Target, DUF2023 domain-containing protein: MQILLHHVYEYNKGLRSLVLHTMSSNERFKTEELLTRKGISYSLQYVNSNKINVFFGKEQCIKIIKSFGEKSLSNFTDEEDFILGVMLGYDRTQQCDRYIKRKGLDPKFIEKKQIS
Binder, the 85-residue starting minibinder: GESAEEKFKRAFAKAVEIFKNEGDIKKAYKILRTAAREYLKSVDDDDVAAWDQVDNYLQALAKLAAVAWGLSPEEQSELQIKLEQ

Here is the predicted structure of the unmutated complex.
Amino acid sequence: MQILLHHVYEYNKGLRSLVLHTMSSNERFKTEELLTRKGISYSLQYVNSNKINVFFGKEQCIKIIKSFGEKSLSNFTDEEDFILGVMLGYDRTQQCDRYIKRKGLDPKFIEKKQIS
Amino acid sequence: GESAEEKFKRAFAKAVEIFKNEGDIKKAYKILRTAAREYLKSVDDDDVAAWDQVDNYLQALAKLAAVAWGLSPEEQSELQIKLEQ
Repeated sequence: MQILLHHVYEYNKGLRSLVLHTMSSNERFKTEELLTRKGISYSLQYVNSNKINVFFGKEQCIKIIKSFGEKSLSNFTDEEDFILGVMLGYDRTQQCDRYIKRKGLDPKFIEKKQIS
Repeated sequence: GESAEEKFKRAFAKAVEIFKNEGDIKKAYKILRTAAREYLKSVDDDDVAAWDQVDNYLQALAKLAAVAWGLSPEEQSELQIKLEQ
């Protein structure tokens, strides 16, 4: 509960547009009730039977997350992963580098792969 | 009279009785969730103990059913997922 409240505080202060928080699935009910009470848009996804990922933030960000469909983060496409990283407020250059690596767009990487 | 917390605990006792008499964990869990929402209306957002108490009671009800049905820990978690949908 304390970590969730801290993330909500940061969001309410405008420090983040989208928050991703992983928690015990046993905390689903209170998390939904708190976010609903505060009028905060959210999306919940089970990681497994014991863990959930909670996305909460600006309505526009949540609409985009929901458009990806219900799936684990490991199954996000390279485009979805990039969009998520930008929305979470990660460094844009690092997200571009991550995307380039995942797509194999680096000429060095493509050249090495094709020569073998 | 009766505090919001006491009303919630009484709703838990009712939910347990419904499960024991009818075997309908879904109905019992729904009654407890409804009572939990009502209780939380009187609870400040930062009252961590009260928010955690609500979760503990919901888990206790699911655990009661898991014990009665001989469920593994994984099966109990899956039951609670279904009950929370």

What does this site offer a binder? Mostly one face of a target helix, where Phe29 and Leu34 give greasy surface, Lys30, Arg37 and Lys38 carry positive charge, and Glu33 adds a negative one. Met1 lies beside it, with loop residues Asn26, Ser49 and Asn50 and strand residue Tyr46 around the edge. The binder covers this with helices 2, 3 and 4 and the loop between helices 2 and 3. Every structure and binding result here is computed, and none has been measured; whether any of these designs binds is unknown. Each step makes its swaps in the baseline, the best design so far.

What happens when valine 43 to lysine, in the loop, joins aspartate 52 to glutamine, on helix 3?

Prediction: the modelled interaction gets much weaker, and the baseline stays. In the baseline, Asp52 forms a salt bridge with target Lys30, while Val43 hydrogen-bonds to target Arg37 through its backbone. The new complex isn't placed reliably enough to read contacts. Neutral glutamine cannot keep the salt bridge, a likely part of the loss, but lysine 43's share is unclear.

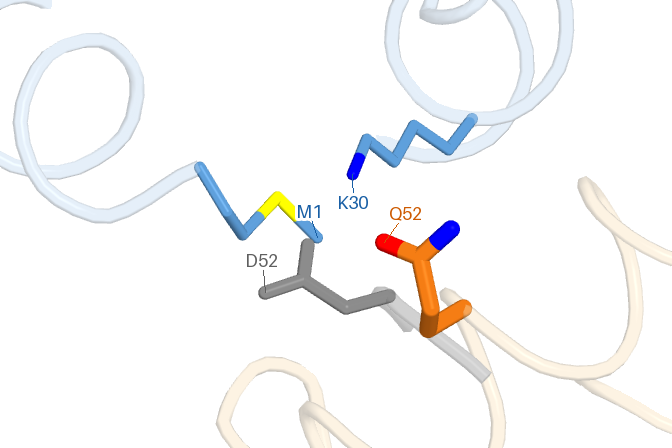
Close-up of aspartate 52 to glutamine, with the old side chain gray, the new one orange, and target Met1 and Lys30 blue. These views use one predicted model apiece and draw its polar contacts as dashes; a bond that most other predictions lack is treated as absent in the text.

What do aspartate 45 to asparagine, in the loop, and serine 77 to glycine, on helix 4, do together?

Prediction: this pair is strongly disfavored by the calculation, so the baseline is unchanged. Asp45 packs on target Leu34 and Lys38 and forms salt bridges with Arg37 and Lys38; Ser77 packs on Ser49 and hydrogen-bonds to Asn50. The variant's pose is too uncertain to show what replaces them. Asparagine has no charge to offer the two basic residues, which probably hurts, though glycine also removes a polar side chain.

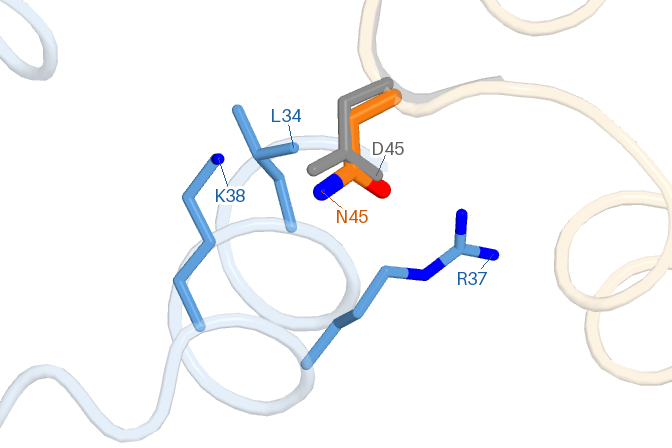
Close-up of aspartate 45 to asparagine, the variant laid onto the earlier design's pose, with target Leu34, Arg37 and Lys38.

And if arginine 37 to valine, on helix 2, is combined with aspartate 45 to glutamate?

Prediction: the pair underperforms in silico by a wide margin, and the baseline holds. The binder's Arg37 packs on target Glu33 and forms a salt bridge with it. Valine cannot, which may explain much of the drop. Glutamate 45 keeps the negative charge on a longer side chain, but with no dependable pose, its own effect stays hidden.

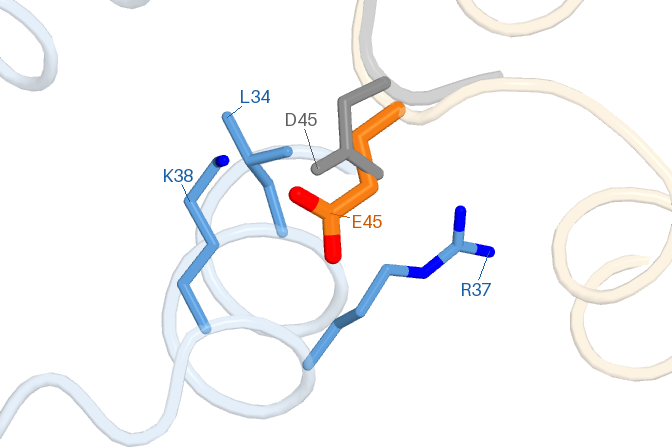
Close-up of aspartate 45 to glutamate, the variant laid onto the earlier design's pose, with target Leu34, Arg37 and Lys38.

Next come two neighbors in the loop: how do aspartate 44 to glutamine and aspartate 45 to asparagine fare?

Prediction: the modelled interaction becomes far weaker, leaving the baseline as it was. Asp44 only grazes target Arg37, whereas Asp45 has the salt bridges to Arg37 and Lys38. Both swaps erase a negative charge near a basic patch, a plausible reason for the result. The model does not settle on a trustworthy new arrangement, so the two effects cannot be separated.

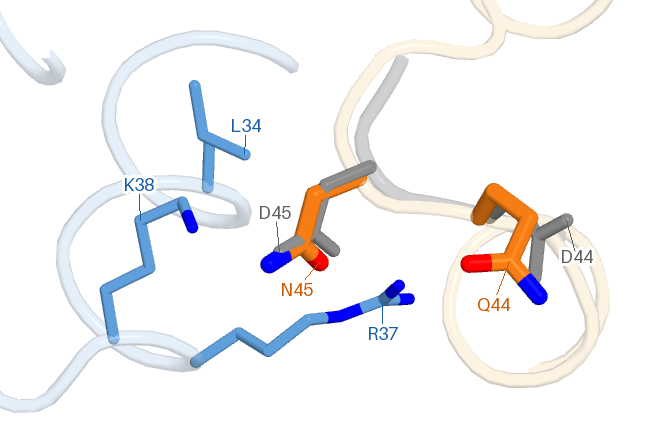
Close-up of aspartate 44 to glutamine and aspartate 45 to asparagine, the variant laid onto the earlier design's pose, with target Leu34, Arg37 and Lys38.

Can similar greasy side chains trade places? Try leucine 58 to methionine, on helix 3, with isoleucine 81 to leucine, on helix 4.

Prediction: the modelled interaction gets weaker, and the swaps are not kept. Methionine 58 still packs on target Phe29, as leucine does. At 81, isoleucine touches Tyr46 and Ser49, but leucine keeps only Tyr46. Asp55 gains a hydrogen bond to the backbone of Lys30. The lost Ser49 contact may matter, though methionine's part is not isolated.

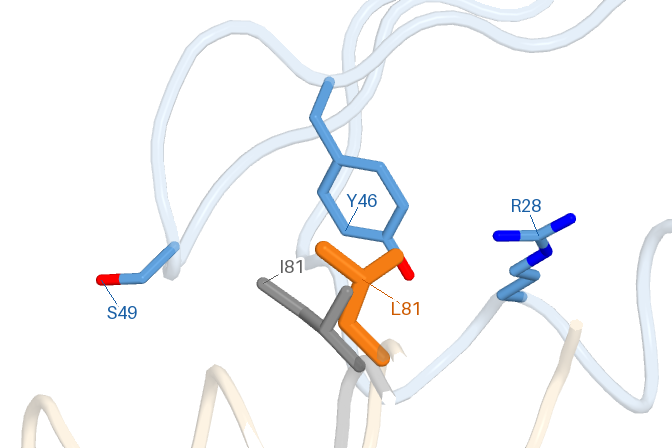
Close-up of isoleucine 81 to leucine, with target Arg28, Tyr46 and Ser49.

Does a smaller aromatic serve on helix 3? Here tryptophan 51 to tyrosine comes with alanine 62 to valine.

Prediction: the pair underperforms in silico, and the baseline remains. Trp51 packs on target Met1, Lys30, Glu33, Leu34 and Arg37. Tyrosine keeps the first four and exchanges packing on Arg37 for a hydrogen bond to it. Nearby, Asp45 loses its Leu34 contact and its salt bridge with Arg37. Residue 62 has no steady target contact either way, and the contacts do not settle which swap is responsible.

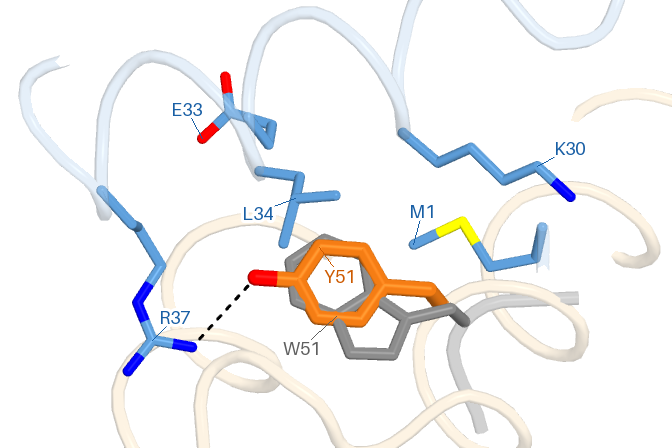
Close-up of tryptophan 51 to tyrosine, with target Met1, Lys30, Glu33, Leu34 and Arg37.

What of two side chains further along helix 3, aspartate 55 to asparagine and glutamine 59 to asparagine?

Prediction: the pair outperforms the baseline in silico, and both swaps are carried forward. Asp55 packs on target Lys30 and pairs with its charge. Asparagine gives up the salt bridge but keeps the packing, and its side chain hydrogen-bonds to the backbone of Asn26 and Lys30. Gln59 packs on Asn26 and hydrogen-bonds to it; asparagine 59 bonds to that residue's backbone instead. Leu40 also gains packing on Phe29. The added polar contacts may help, but the swaps are untested apart.

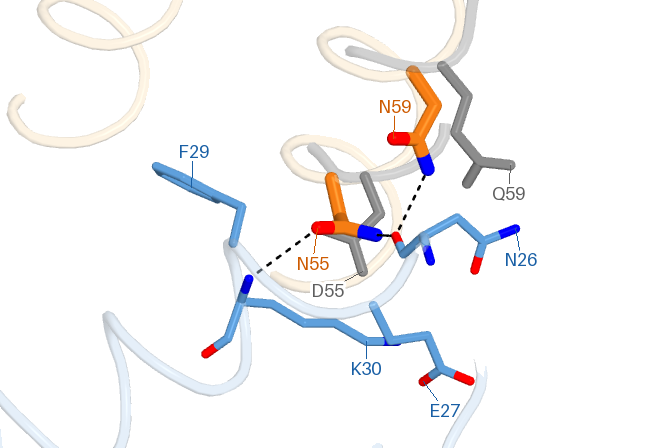
Close-up of aspartate 55 to asparagine and glutamine 59 to asparagine, with target Asn26, Glu27, Phe29 and Lys30.

With that new baseline, what do valine 43 to glutamate and leucine 58 to threonine do?

Prediction: the calculation strongly disfavors them, and neither is adopted. Leu58 packs on target Phe29, and Val43 offers Arg37 a backbone hydrogen bond. Threonine is smaller and more polar, so it probably suits Phe29 less well. Glutamate's role stays open because the modelled pose is not dependable.

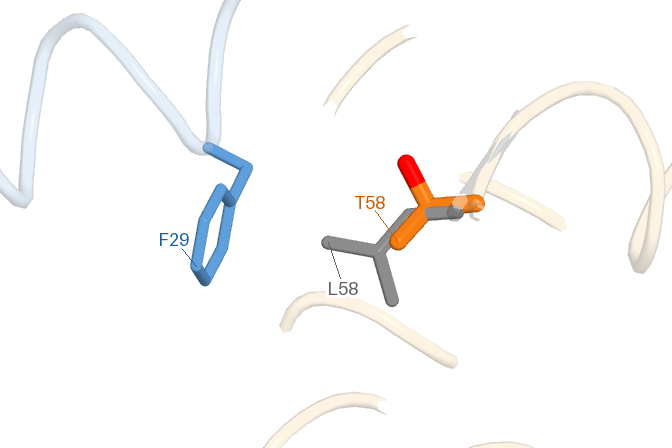
Close-up of leucine 58 to threonine, the variant laid onto the earlier design's pose, with target Phe29.

How about leucine 40 to threonine, on helix 2, alongside leucine 58 to methionine?

Prediction: the modelled interaction gets much weaker, so the baseline survives. Leu40 packs on target Phe29 and Glu33. Threonine loses both contacts, keeping only the backbone hydrogen bond to Arg37. Methionine 58 still packs on Phe29, while Val48 and Trp51 lose Met1. Threonine's reduced greasy surface is a likely contributor, though not a proven sole cause.

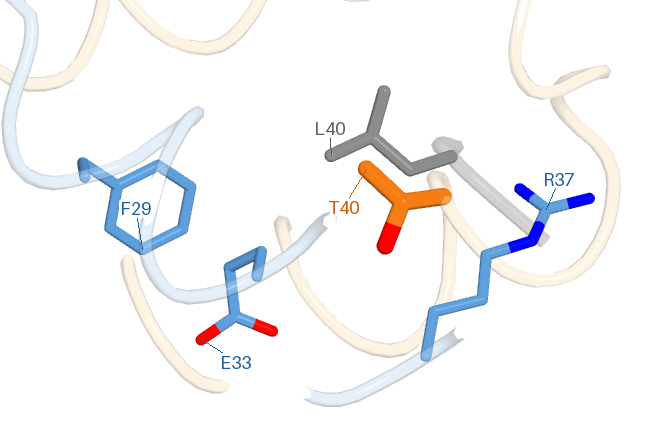
Close-up of leucine 40 to threonine, with target Phe29, Glu33 and Arg37.

Would a ring at 58 suit the target's own ring? The swaps are aspartate 44 to asparagine and leucine 58 to phenylalanine.

Prediction: the pair falls far behind in silico, and the baseline is retained. Phenylalanine 58 still packs on target Phe29, but the whole pose shifts and Leu40 loses Glu33. Residue 44 makes only slight contact with Arg37 before and after. The larger ring may be hard to fit without moving the binder, though asparagine 44 could also contribute.

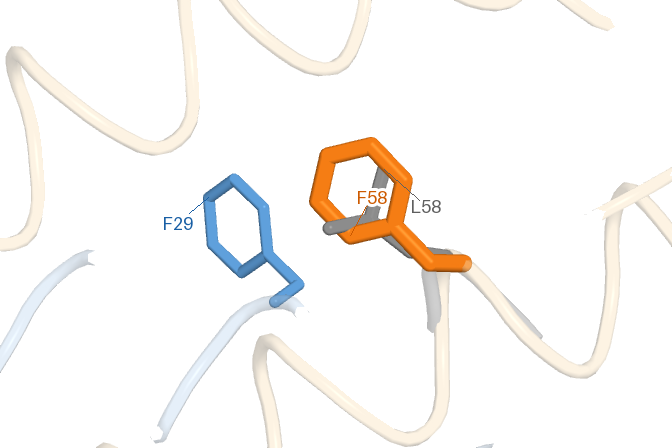
Close-up of leucine 58 to phenylalanine, with target Phe29.

What if two larger aromatics go in, asparagine 55 to tyrosine on helix 3 and isoleucine 81 to phenylalanine on helix 4?

Prediction: this is heavily disfavored by the calculation, and the baseline stands. Tyrosine 55 loses the hydrogen bonds to the backbone of Asn26 and Lys30 and packs on target Gln2, Ile3 and His6. Phenylalanine 81 leaves Tyr46 and Ser49 for Thr22, Met23 and Lys51. The pose shifts, costing Trp51 its Arg37 contact, Asn59 its hydrogen bond to Asn26 and Ser77 its Ser49 contact. Added bulk may drive the move, but from which position is unknown.

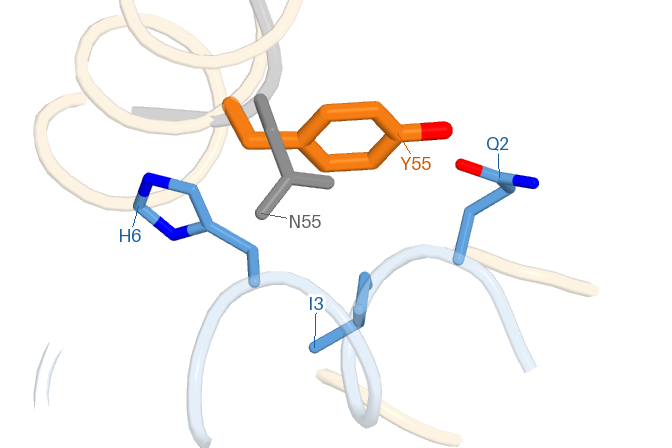
Close-up of asparagine 55 to tyrosine, the old binder laid onto the new pose, with target Gln2, Ile3 and His6.

Back near the loop, what follows from lysine 41 to phenylalanine, on helix 2, and aspartate 45 to glycine?

Prediction: the modelled interaction is greatly weakened, and the baseline does not change. Lys41 makes only marginal contact with target Arg37, while Asp45 holds the salt bridges to Arg37 and Lys38. Glycine has no side chain to supply that charge, a probable cost. The new pose is too doubtful to judge phenylalanine.

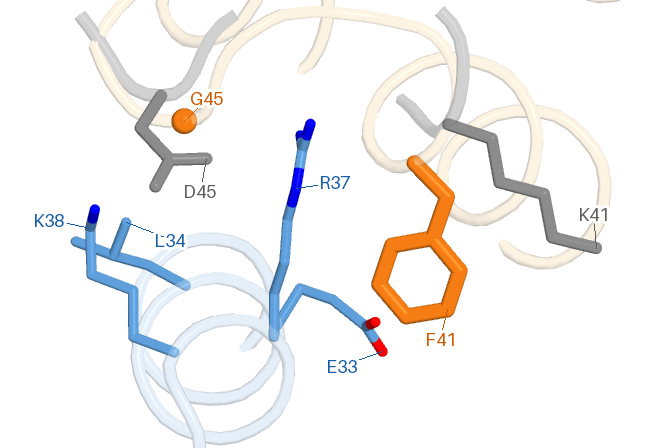
Close-up of lysine 41 to phenylalanine and aspartate 45 to glycine, with target Glu33, Leu34, Arg37 and Lys38.

Can helix 2 carry more bulk, with alanine 36 to arginine and leucine 40 to phenylalanine?

Prediction: the pair does far worse in silico, and the baseline is untouched. Ala36 and Leu40 both pack on target Phe29, and Leu40 also meets Glu33. Both replacements are larger, and arginine adds charge beside a greasy ring, so crowding is a reasonable suspicion. No reliable pose is available to confirm it.

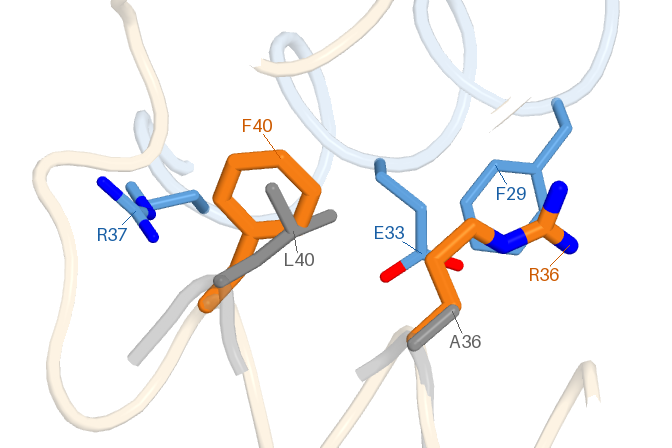
Close-up of alanine 36 to arginine and leucine 40 to phenylalanine, the variant laid onto the earlier design's pose, with target Phe29, Glu33 and Arg37.

Now lysine 14 to arginine, on helix 1, accompanies tryptophan 51 to tyrosine. Does anything change?

Prediction: the modelled interaction is about as strong as before, and the baseline is kept. Residue 14 has no steady target contact. Tyrosine 51 keeps Met1, Lys30, Glu33 and Leu34 but loses Arg37. Leu40 loses Phe29, and Asp45 trades its Leu34 contact and Arg37 salt bridge for packing on Arg37. Tyrosine remains aromatic, which may be enough here.

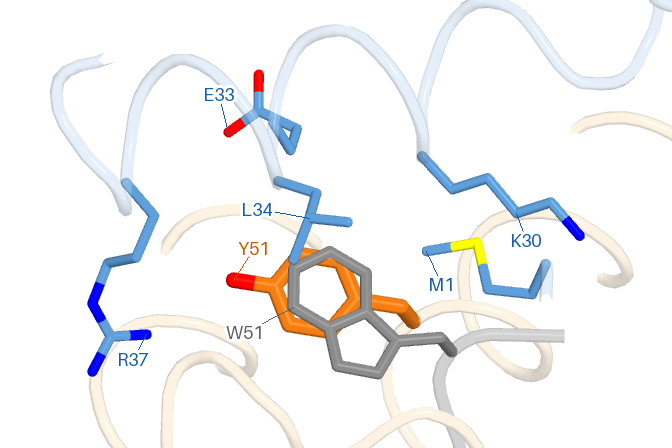
Close-up of tryptophan 51 to tyrosine, with target Met1, Lys30, Glu33, Leu34 and Arg37.

What if tryptophan 51 to tyrosine is paired instead with glutamate 84 to tyrosine, near the end of helix 4?

Prediction: the pair is favored by the calculation and becomes the new baseline. Around position 51, the contacts change just as in the previous step. At 84, glutamate packs only on target Arg28; tyrosine packs on Arg28, Phe29 and Glu32 and hydrogen-bonds to Glu32. Since tyrosine 51 came out level in the previous pair, the wider contact at 84 is the likelier source of the gain, though it is never tested alone.

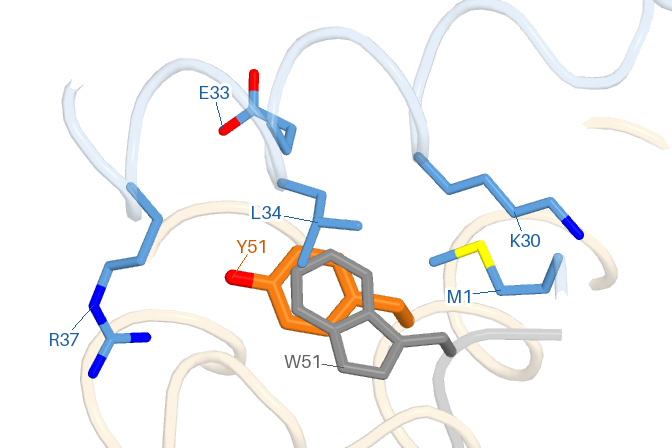
Close-up of tryptophan 51 to tyrosine, with target Met1, Lys30, Glu33, Leu34 and Arg37.

On helix 4, what do serine 77 to aspartate and glutamine 80 to arginine bring?

Prediction: the variant performs on par in silico, so the baseline stays. Aspartate 77 keeps packing on target Ser49 but loses the hydrogen bond to Asn50. Arginine 80, where glutamine scarcely meets Asn26, packs on it and hydrogen-bonds to Ser25. The gain and loss may roughly cancel.

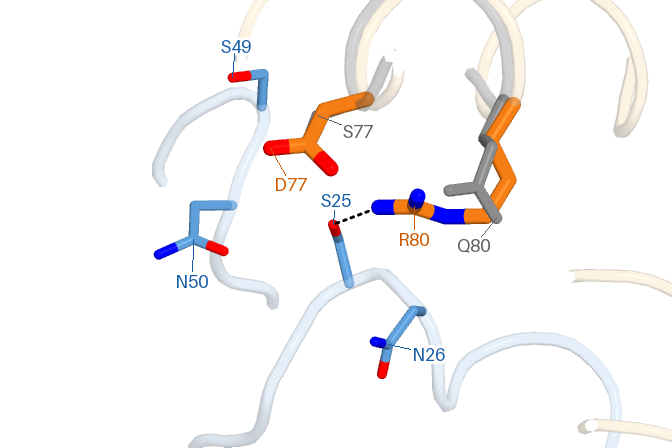
Close-up of serine 77 to aspartate and glutamine 80 to arginine, with target Ser25, Asn26, Ser49 and Asn50.

Does glutamine 80 to arginine behave alike beside lysine 26 to arginine, on helix 2?

Prediction: the modelled interaction gets much weaker, and the baseline is preserved. Arginine 80 again packs on target Asn26, this time without a hydrogen bond to Ser25. Residue 26 has no steady target contact before or after. These contacts do not explain so large a drop.

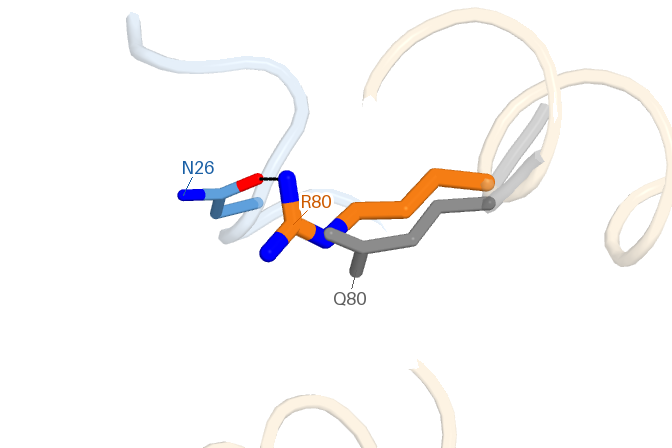
Close-up of glutamine 80 to arginine, with target Asn26.

And glutamate 2 to leucine, in the loop before helix 1, with serine 77 to aspartate?

Prediction: the calculation finds little difference, and the baseline remains in place. Residue 2 has no steady target contact. Aspartate 77 loses the hydrogen bond to target Asn50 but packs on both Ser49 and Asn50. That packing may offset the loss.

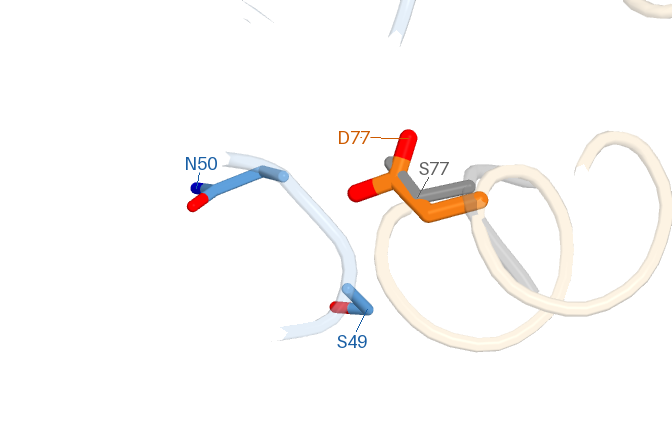
Close-up of serine 77 to aspartate, with target Ser49 and Asn50.

The best design overall is therefore the one with asparagine 55, asparagine 59, tyrosine 51 and tyrosine 84, and its modelled interaction is far stronger than the starting design's: GESAEEKFKRAFAKAVEIFKNEGDIKKAYKILRTAAREYLKSVDDDDVAAYDQVNNYLNALAKLAAVAWGLSPEEQSELQIKLYQ

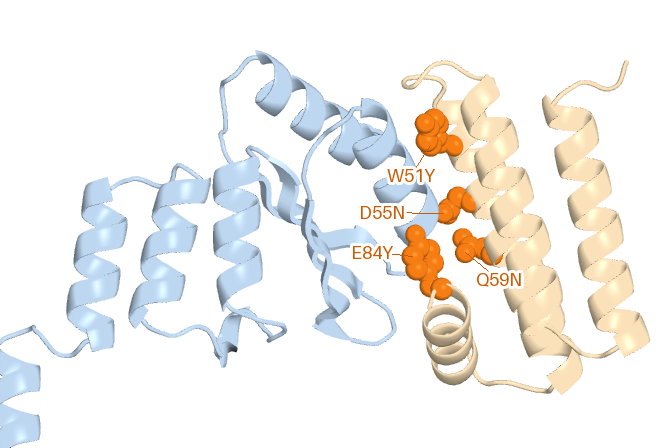
The whole final complex, target pale blue and binder pale orange, with the side chains that differ from the start as orange spheres.

What does this target want from a binder? Around target Phe29, the predictions favor compact, greasy side chains: alanine at 36 and leucine at 40 and 58. Every pair that alters one of them loses, whether the new residue is smaller, larger or more polar. Facing Arg37 and Lys38, they favor aspartate at 45; asparagine, glutamate and glycine all appear in heavily losing pairs. Arginine 37 opposite Glu33 and aspartate 52 opposite Lys30 also look worth keeping, each on the evidence of one pair. Valine 43 is best left alone, though its backbone contact does not explain why.

Along helix 3, asparagines at 55 and 59 are favored together, reaching the target's backbone, while tyrosine at 55 appears in a strongly losing pair. Position 51 wants an aromatic: tyrosine is acceptable in the later designs, although its first pairing loses. On helix 4, isoleucine 81 is the safer choice, serine 77 tolerates aspartate, and tyrosine 84 is a promising way to reach Arg28, Phe29 and Glu32. Arginine at 80 remains unresolved, level in one pair and far worse in another. Above all, the predictions advise against removing charge beside the basic patch or forcing bulk against Phe29. Because swaps came in pairs, these are leanings, not single-residue proofs.